Side-chain replacements in a minibinder for phosphoenolpyruvate–glycerone phosphotransferase

The starting design was a 64-residue minibinder that laid its first and third helices against a mostly helical patch of a Bacillales phosphoenolpyruvate–glycerone phosphotransferase, possibly just one domain of that protein. All structures and binding effects described here were predicted by computation, and none was measured.

Target sequence: MTQKVGIIIVSHSFQIGEGVKVLIDQVIEDVPISLACGTEDNDIGTSIEKIQGAIEQVASDSGAIIFYDLGSAKMNAEMAIELLESSSIRIAEEIPVVEGSYIAAVESNLGKSLEEIMSSLEKIKINM

Starting binder: MTNAERLLLIAQGLDAAYNADDDELADRIEREIEAIRDPHAKRIGRKLLRIHRRHMPAMRRARQ

The binder's A11, L14, L48 and I51 gathered around target M79, with Y18 nearby on target S72 and M75. Around them, binder D15 hydrogen-bonded to target N76, binder K47, R54 and H55 met target E82 and E78, and binder H40 and I44 reached target E85 in a loop. Each step altered the parent sequence, meaning the best design so far, and all replacements refer to the binder.

Step 1. L7F enlarged a helix 1 leucine that only grazed target L83. With L7F, the predicted association seemed to deteriorate sharply. The ring packed against L83, but binder H40 lost its hydrogen bond to target E85 and binder I44 lost its packing there. The added bulk may have shifted the binder away from that loop.

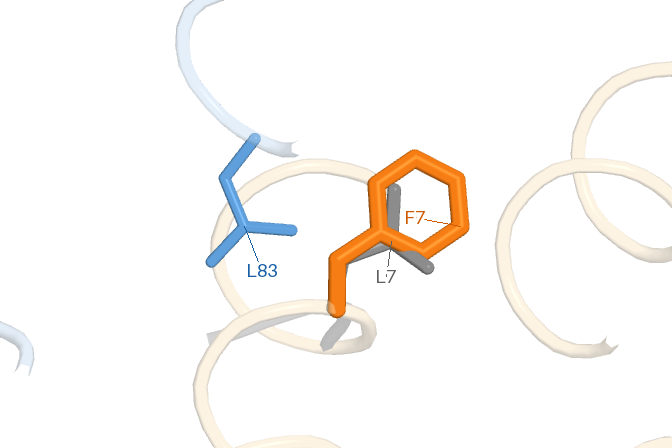
L7F beside target L83, with the old side chain in gray, the new one in orange and the target in blue. Each close-up shows one of several predicted models, with close polar atoms joined by dashes; the text counts only contacts that most of the models share.

Step 2. Y18W+I51Y changed a tyrosine resting on target S72 and M75 and an isoleucine resting on target M75, E78 and M79. For this variant, predicted binding fell steeply. No reliable bound arrangement emerged. Both side chains had grown, so crowding was plausible, although neither could be singled out.

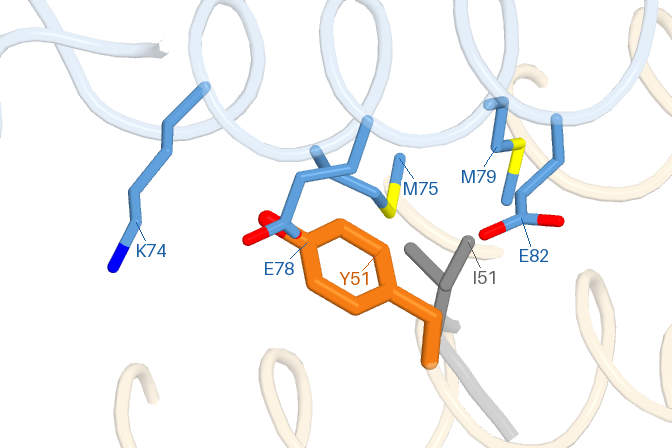
I51Y overlaid on the parent's pose, with target K74, M75, E78, M79 and E82.

Step 3. A11F put an aromatic ring in place of a helix 1 methyl group lying against target M79. Carrying A11F, the binder was predicted to bind far worse than the parent sequence. It could not be placed with confidence, suggesting that the ring needed more space than this position offered.

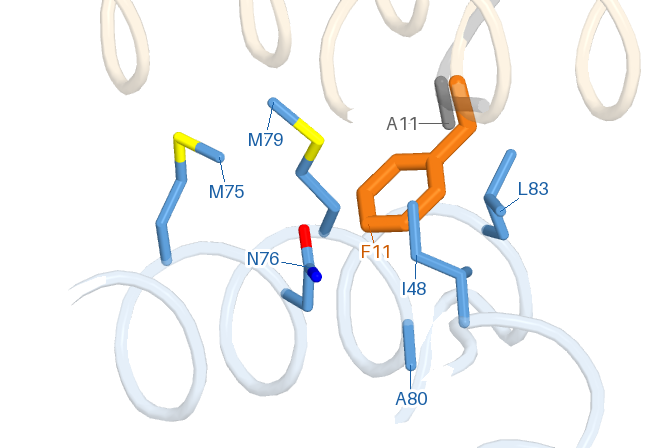
A11F overlaid on the parent's pose, among target I48, N76, M79 and L83.

Step 4. A11L+D15L replaced the alanine on target M79 and the aspartate hydrogen-bonded to target N76. With these leucines, the modelled association weakened greatly. The binder's position became uncertain. Added bulk at 11 or the loss of a hydrogen-bonding group at 15 could each have been responsible.

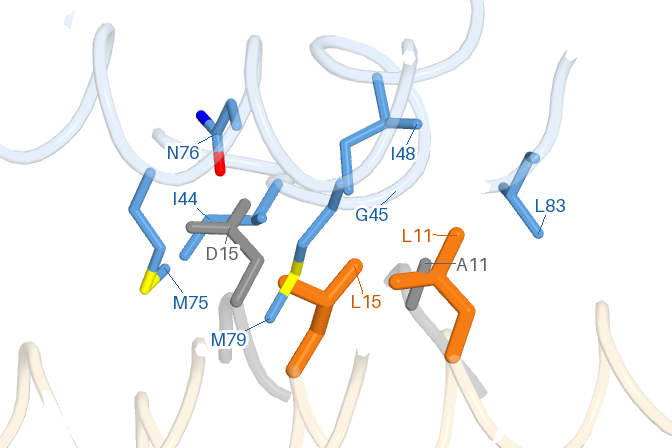
A11L+D15L near target I48, M75, N76 and M79.

Step 5. Y18F+R54S removed the hydroxyl from the ring on target S72 and M75, along with the helix 3 arginine that formed a salt bridge to target E78. For this pair, computed binding deteriorated severely. No dependable complex was found. Losing the charge pair was a possible cause, but the hydroxyl might also have mattered.

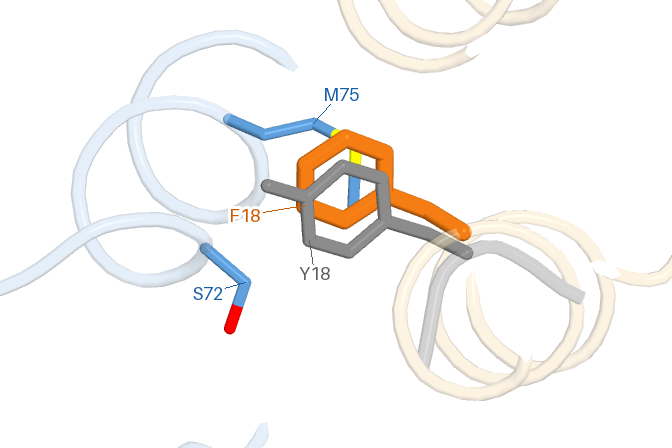
Y18F overlaid on the parent's pose, next to target S72 and M75.

Step 6. D15Q+H55N changed the aspartate bonded to target N76 and a helix 3 histidine that lay on target K74 and M75 while hydrogen-bonding to E78. Carrying both, the binder was expected to bind much like the parent sequence. Q15 still touched N76 but bonded to the backbone of target T46, N55 bonded to K74 and E78, and binder L48 gained packing on target E82. The amides apparently offered comparable polar contacts, and the parent was retained.

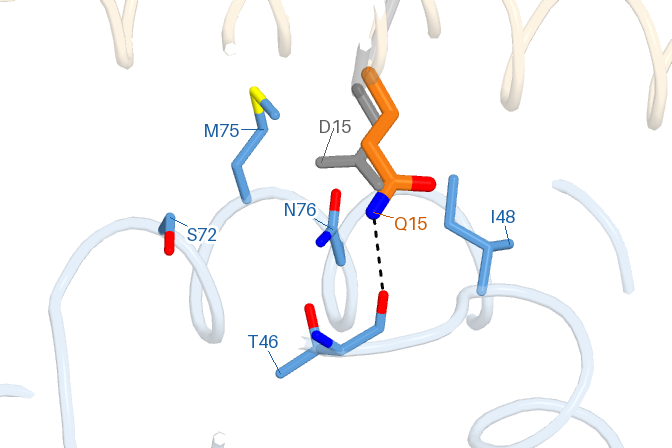
D15Q among target T46, I48, S72, M75 and N76.

Step 7. L8E introduced an acid where a helix 1 leucine had packed against target E49. With L8E, the predicted association deteriorated drastically. The model gave no trustworthy placement. Leucine can cover the hydrocarbon stem of a glutamate, whereas another carboxylate would probably repel its tip.

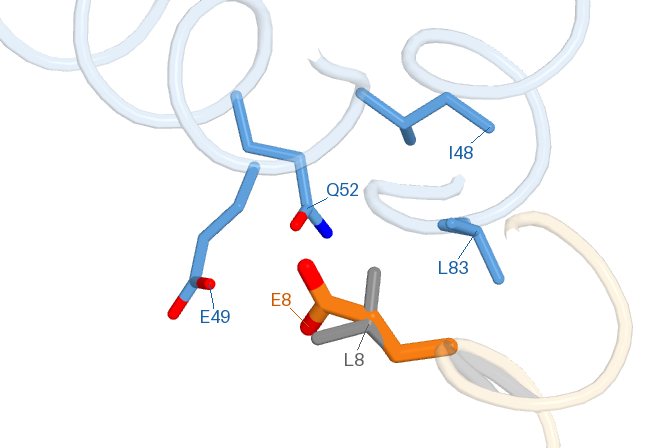
L8E overlaid on the parent's pose, near target I48, E49 and Q52.

Step 8. A11V added two methyl groups to the alanine facing target M79. For the A11V variant, binding was predicted to be much poorer. Valine reached target I48, M79 and L83, but binder L48 lost its contact with L83. Even modest growth at 11 seemed to disturb neighbouring packing, so extra contacts did not amount to a better fit.

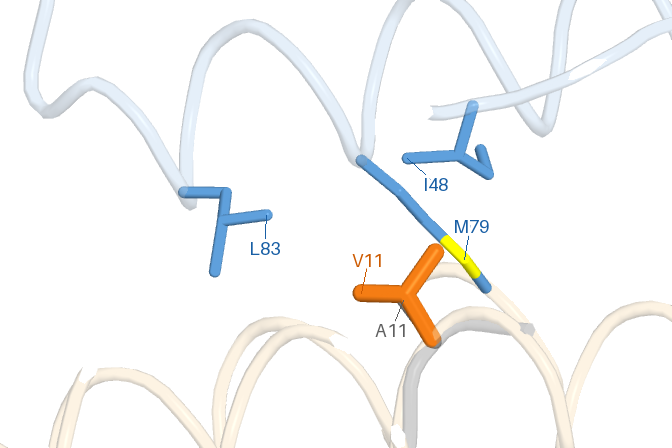
A11V against target I48, M79 and L83.

Step 9. I51R exchanged the isoleucine on target M75, E78 and M79 for a long, positive side chain. Carrying I51R, the binder had far weaker predicted binding than the parent sequence. It found no convincing pose. Despite the nearby target glutamates, arginine was probably a poor substitute for compact hydrophobic packing against the methionines.

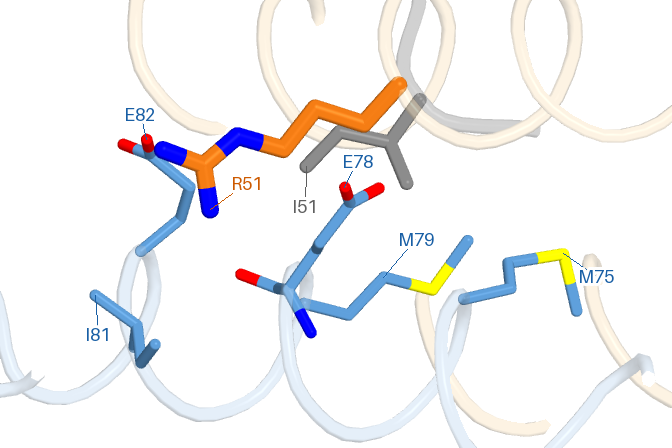
I51R overlaid on the parent's pose, with target M75, E78, M79 and E82.

Step 10. L48I moved the branch point of a helix 3 side chain that packed on target M79 and L83. With L48I, the computed association worsened greatly. No bound geometry could be trusted. Since the two residues are isomers, shape or isoleucine's lower helix preference was a likelier cause than hydrophobicity.

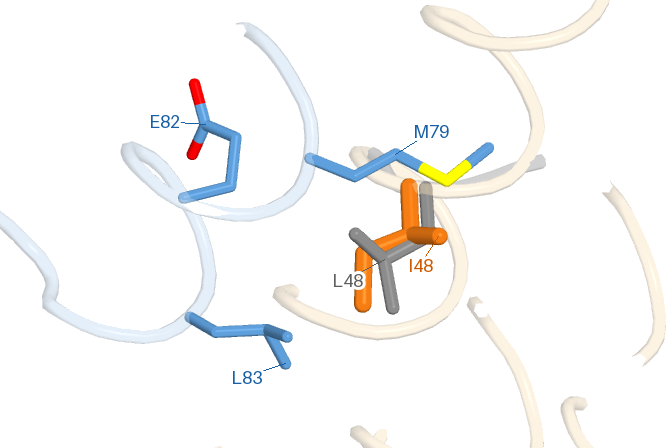
L48I overlaid on the parent's pose, beside target M79, E82 and L83.

Step 11. H55R replaced the histidine that touched target K74 and M75 and bonded to E78. For the H55R variant, expected binding dropped sharply. The complex was left poorly defined. Arginine might have paired with E78, but its length, or its charge beside K74, may have counted against it.

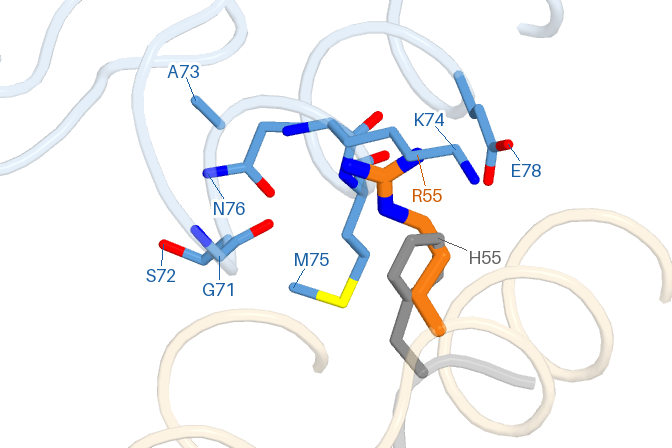
H55R overlaid on the parent's pose, near target S72, K74, M75 and E78.

Step 12. I51W placed the largest aromatic residue where isoleucine met target M75, E78 and M79. Carrying I51W, the binder was modelled as binding much worse than the parent sequence. It had no credible placement. Made alone, this replacement supported the idea that position 51 had little spare room.

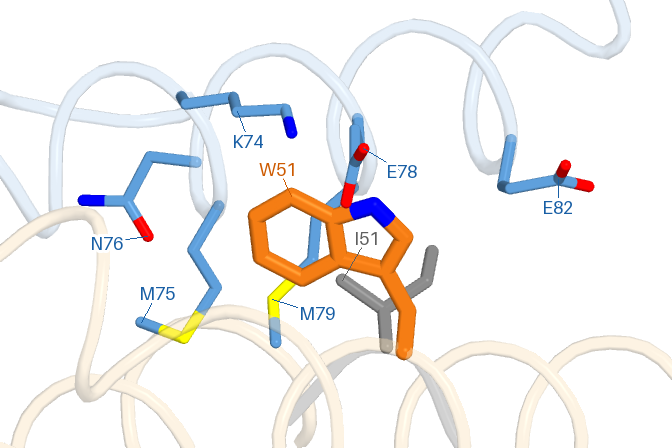
I51W overlaid on the parent's pose, among target M75, E78, M79 and E82.

Step 13. D15S+H52A shortened the aspartate bonded to target N76 and a helix 3 histidine that only brushed target M75 and M79. With this pair, the predicted association improved, and the variant became the parent sequence. S15 kept the hydrogen bond, A52 remained a marginal contact, and binder Y18 lost its packing on target S72. Smaller residues may have eased the fit, or removing the charge may have helped, but the gain could not be assigned to either replacement.

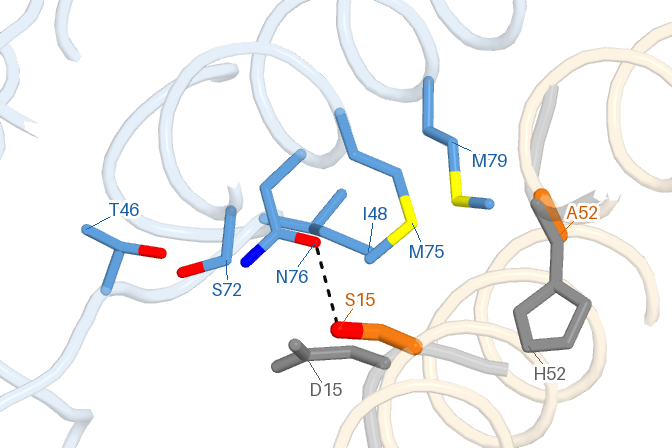
D15S+H52A with target S72, M75, N76 and M79.

Step 14. A11E+I51L changed the alanine on target M79 and the isoleucine that now packed on target E78 and M79. For this variant, predicted binding deteriorated heavily. No clear pose was obtained. A larger, charged residue at 11 would probably fit badly, which left the effect of leucine at 51 unresolved.

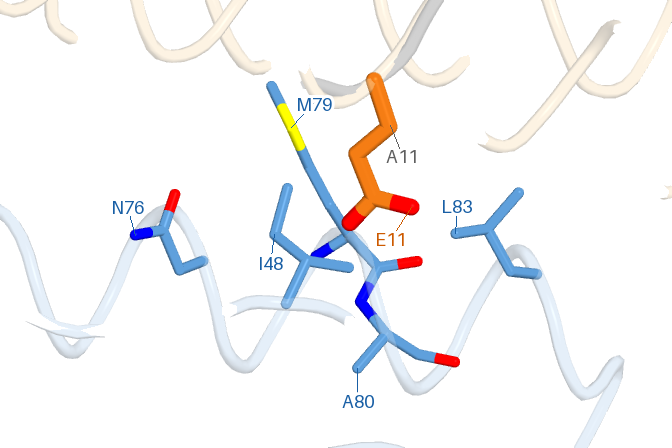
A11E overlaid on the parent's pose, near target I48, N76, M79 and L83.

Step 15. H55F put a nonpolar ring in place of the histidine lying on target K74 and M75 and bonded to E78. Carrying H55F, the binder was predicted to bind about as well as the parent sequence, which stayed in place. Phenylalanine packed against K74, M75 and E78 without the hydrogen bond, suggesting that packing could stand in for it.

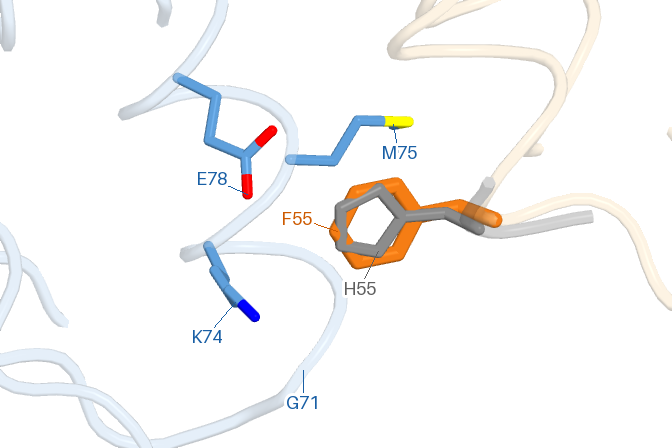
H55F beside target G71, K74, M75 and E78.

Step 16. L7Y introduced tyrosine at the leucine that lightly touched target L83. With L7Y, the modelled association became far weaker. The ring settled on L83 while binder H40 and I44 lost their packing on target E85. As with phenylalanine, a local gain seemed to come at the expense of the loop contacts.

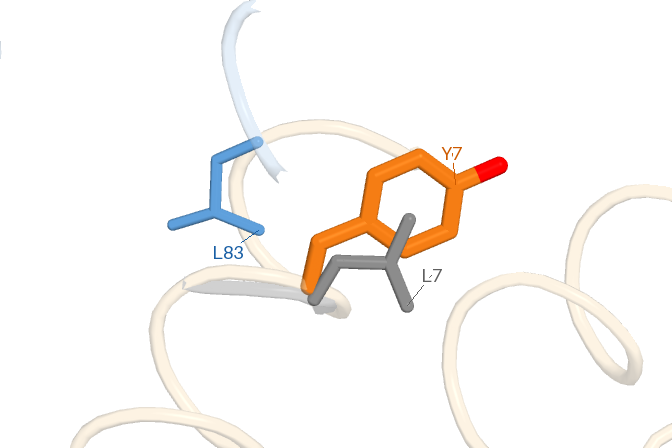
L7Y next to target L83.

Step 17. P57D replaced a helix 3 proline that had no persistent contact with the target. For the P57D variant, binding was predicted to improve, and it became the parent sequence. D57 made no lasting contact either, although binder Y18 regained its packing on target S72. The effect was presumably indirect: proline lacks the backbone NH used in helical hydrogen bonds, so its removal may have steadied the helix.

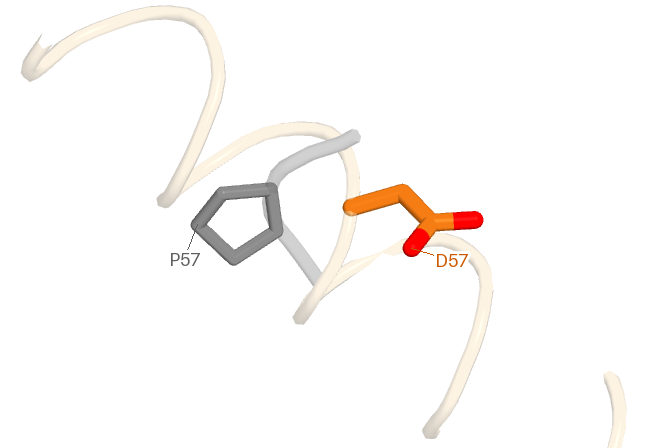
P57D, with no target residue close enough to be drawn.

Step 18. K47D+I51P changed the helix 3 lysine salt-bridged to target E82 and the isoleucine on target E78 and M79. Carrying both, the binder was expected to bind far worse than the parent sequence. D47 set a negative charge near E82, while P51 still touched E78 and M79. Contacts shifted widely: binder R50 paired with target E82, binder L8 reached target I48, binder H55 traded target K74 for S72, and binder Y18 left target S72 and M75. Repulsion and a proline-distorted helix could both have contributed.

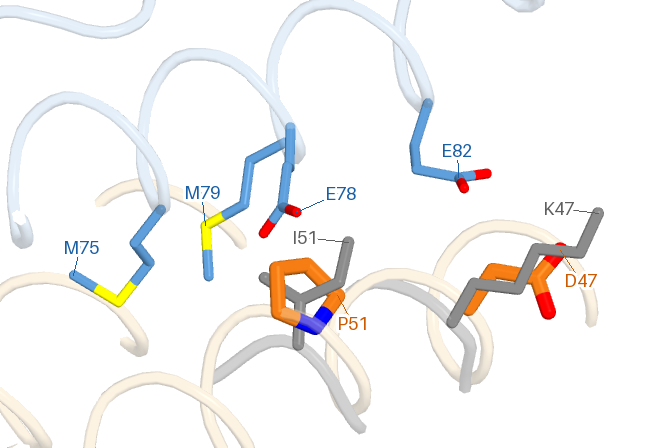
K47D+I51P with target M75, E78, M79 and E82.

The best design overall came from step 17 and carried D15S+H52A+P57D. Its interface was modelled with confidence, and its predicted binding was far better than that of the starting design.

Final binder: MTNAERLLLIAQGLSAAYNADDDELADRIEREIEAIRDPHAKRIGRKLLRIARRHMDAMRRARQ

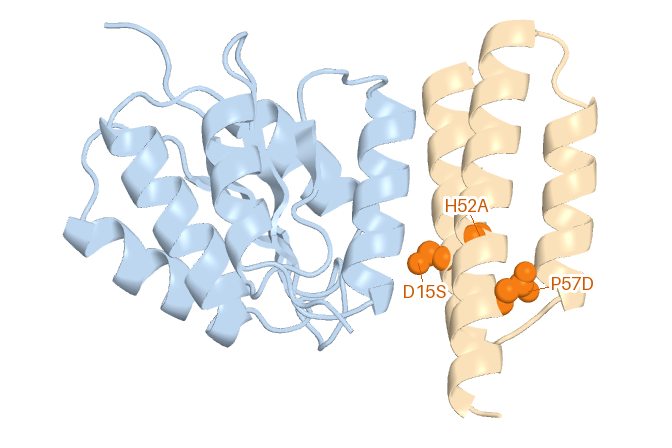
The whole final complex, with the target in pale blue, the binder in pale orange and the side chains that differ from the start as orange spheres.

For this target, the predictions favored a closely fitted hydrophobic centre: binder L14, L48 and I51 around target M79, and binder Y18 on target S72 and M75. Alanine was preferred at binder position 11, and leucine at 8, opposite target E49. The best design's polar rim kept binder K47 and R54 opposite target E82 and E78, and binder H40 and I44 on target E85, though these were never changed individually.

The predictions also favored a small hydrogen-bonding serine at binder position 15, facing target N76, together with alanine at 52, and aspartate over proline at 57. Position 55 accepted histidine, phenylalanine or, alongside D15Q, asparagine. They argued against aromatic rings at 7, growth at 11, isoleucine at 48, long or bulky residues at 51, arginine at 55, acids facing the target's glutamates and, more tentatively, proline within helix 3.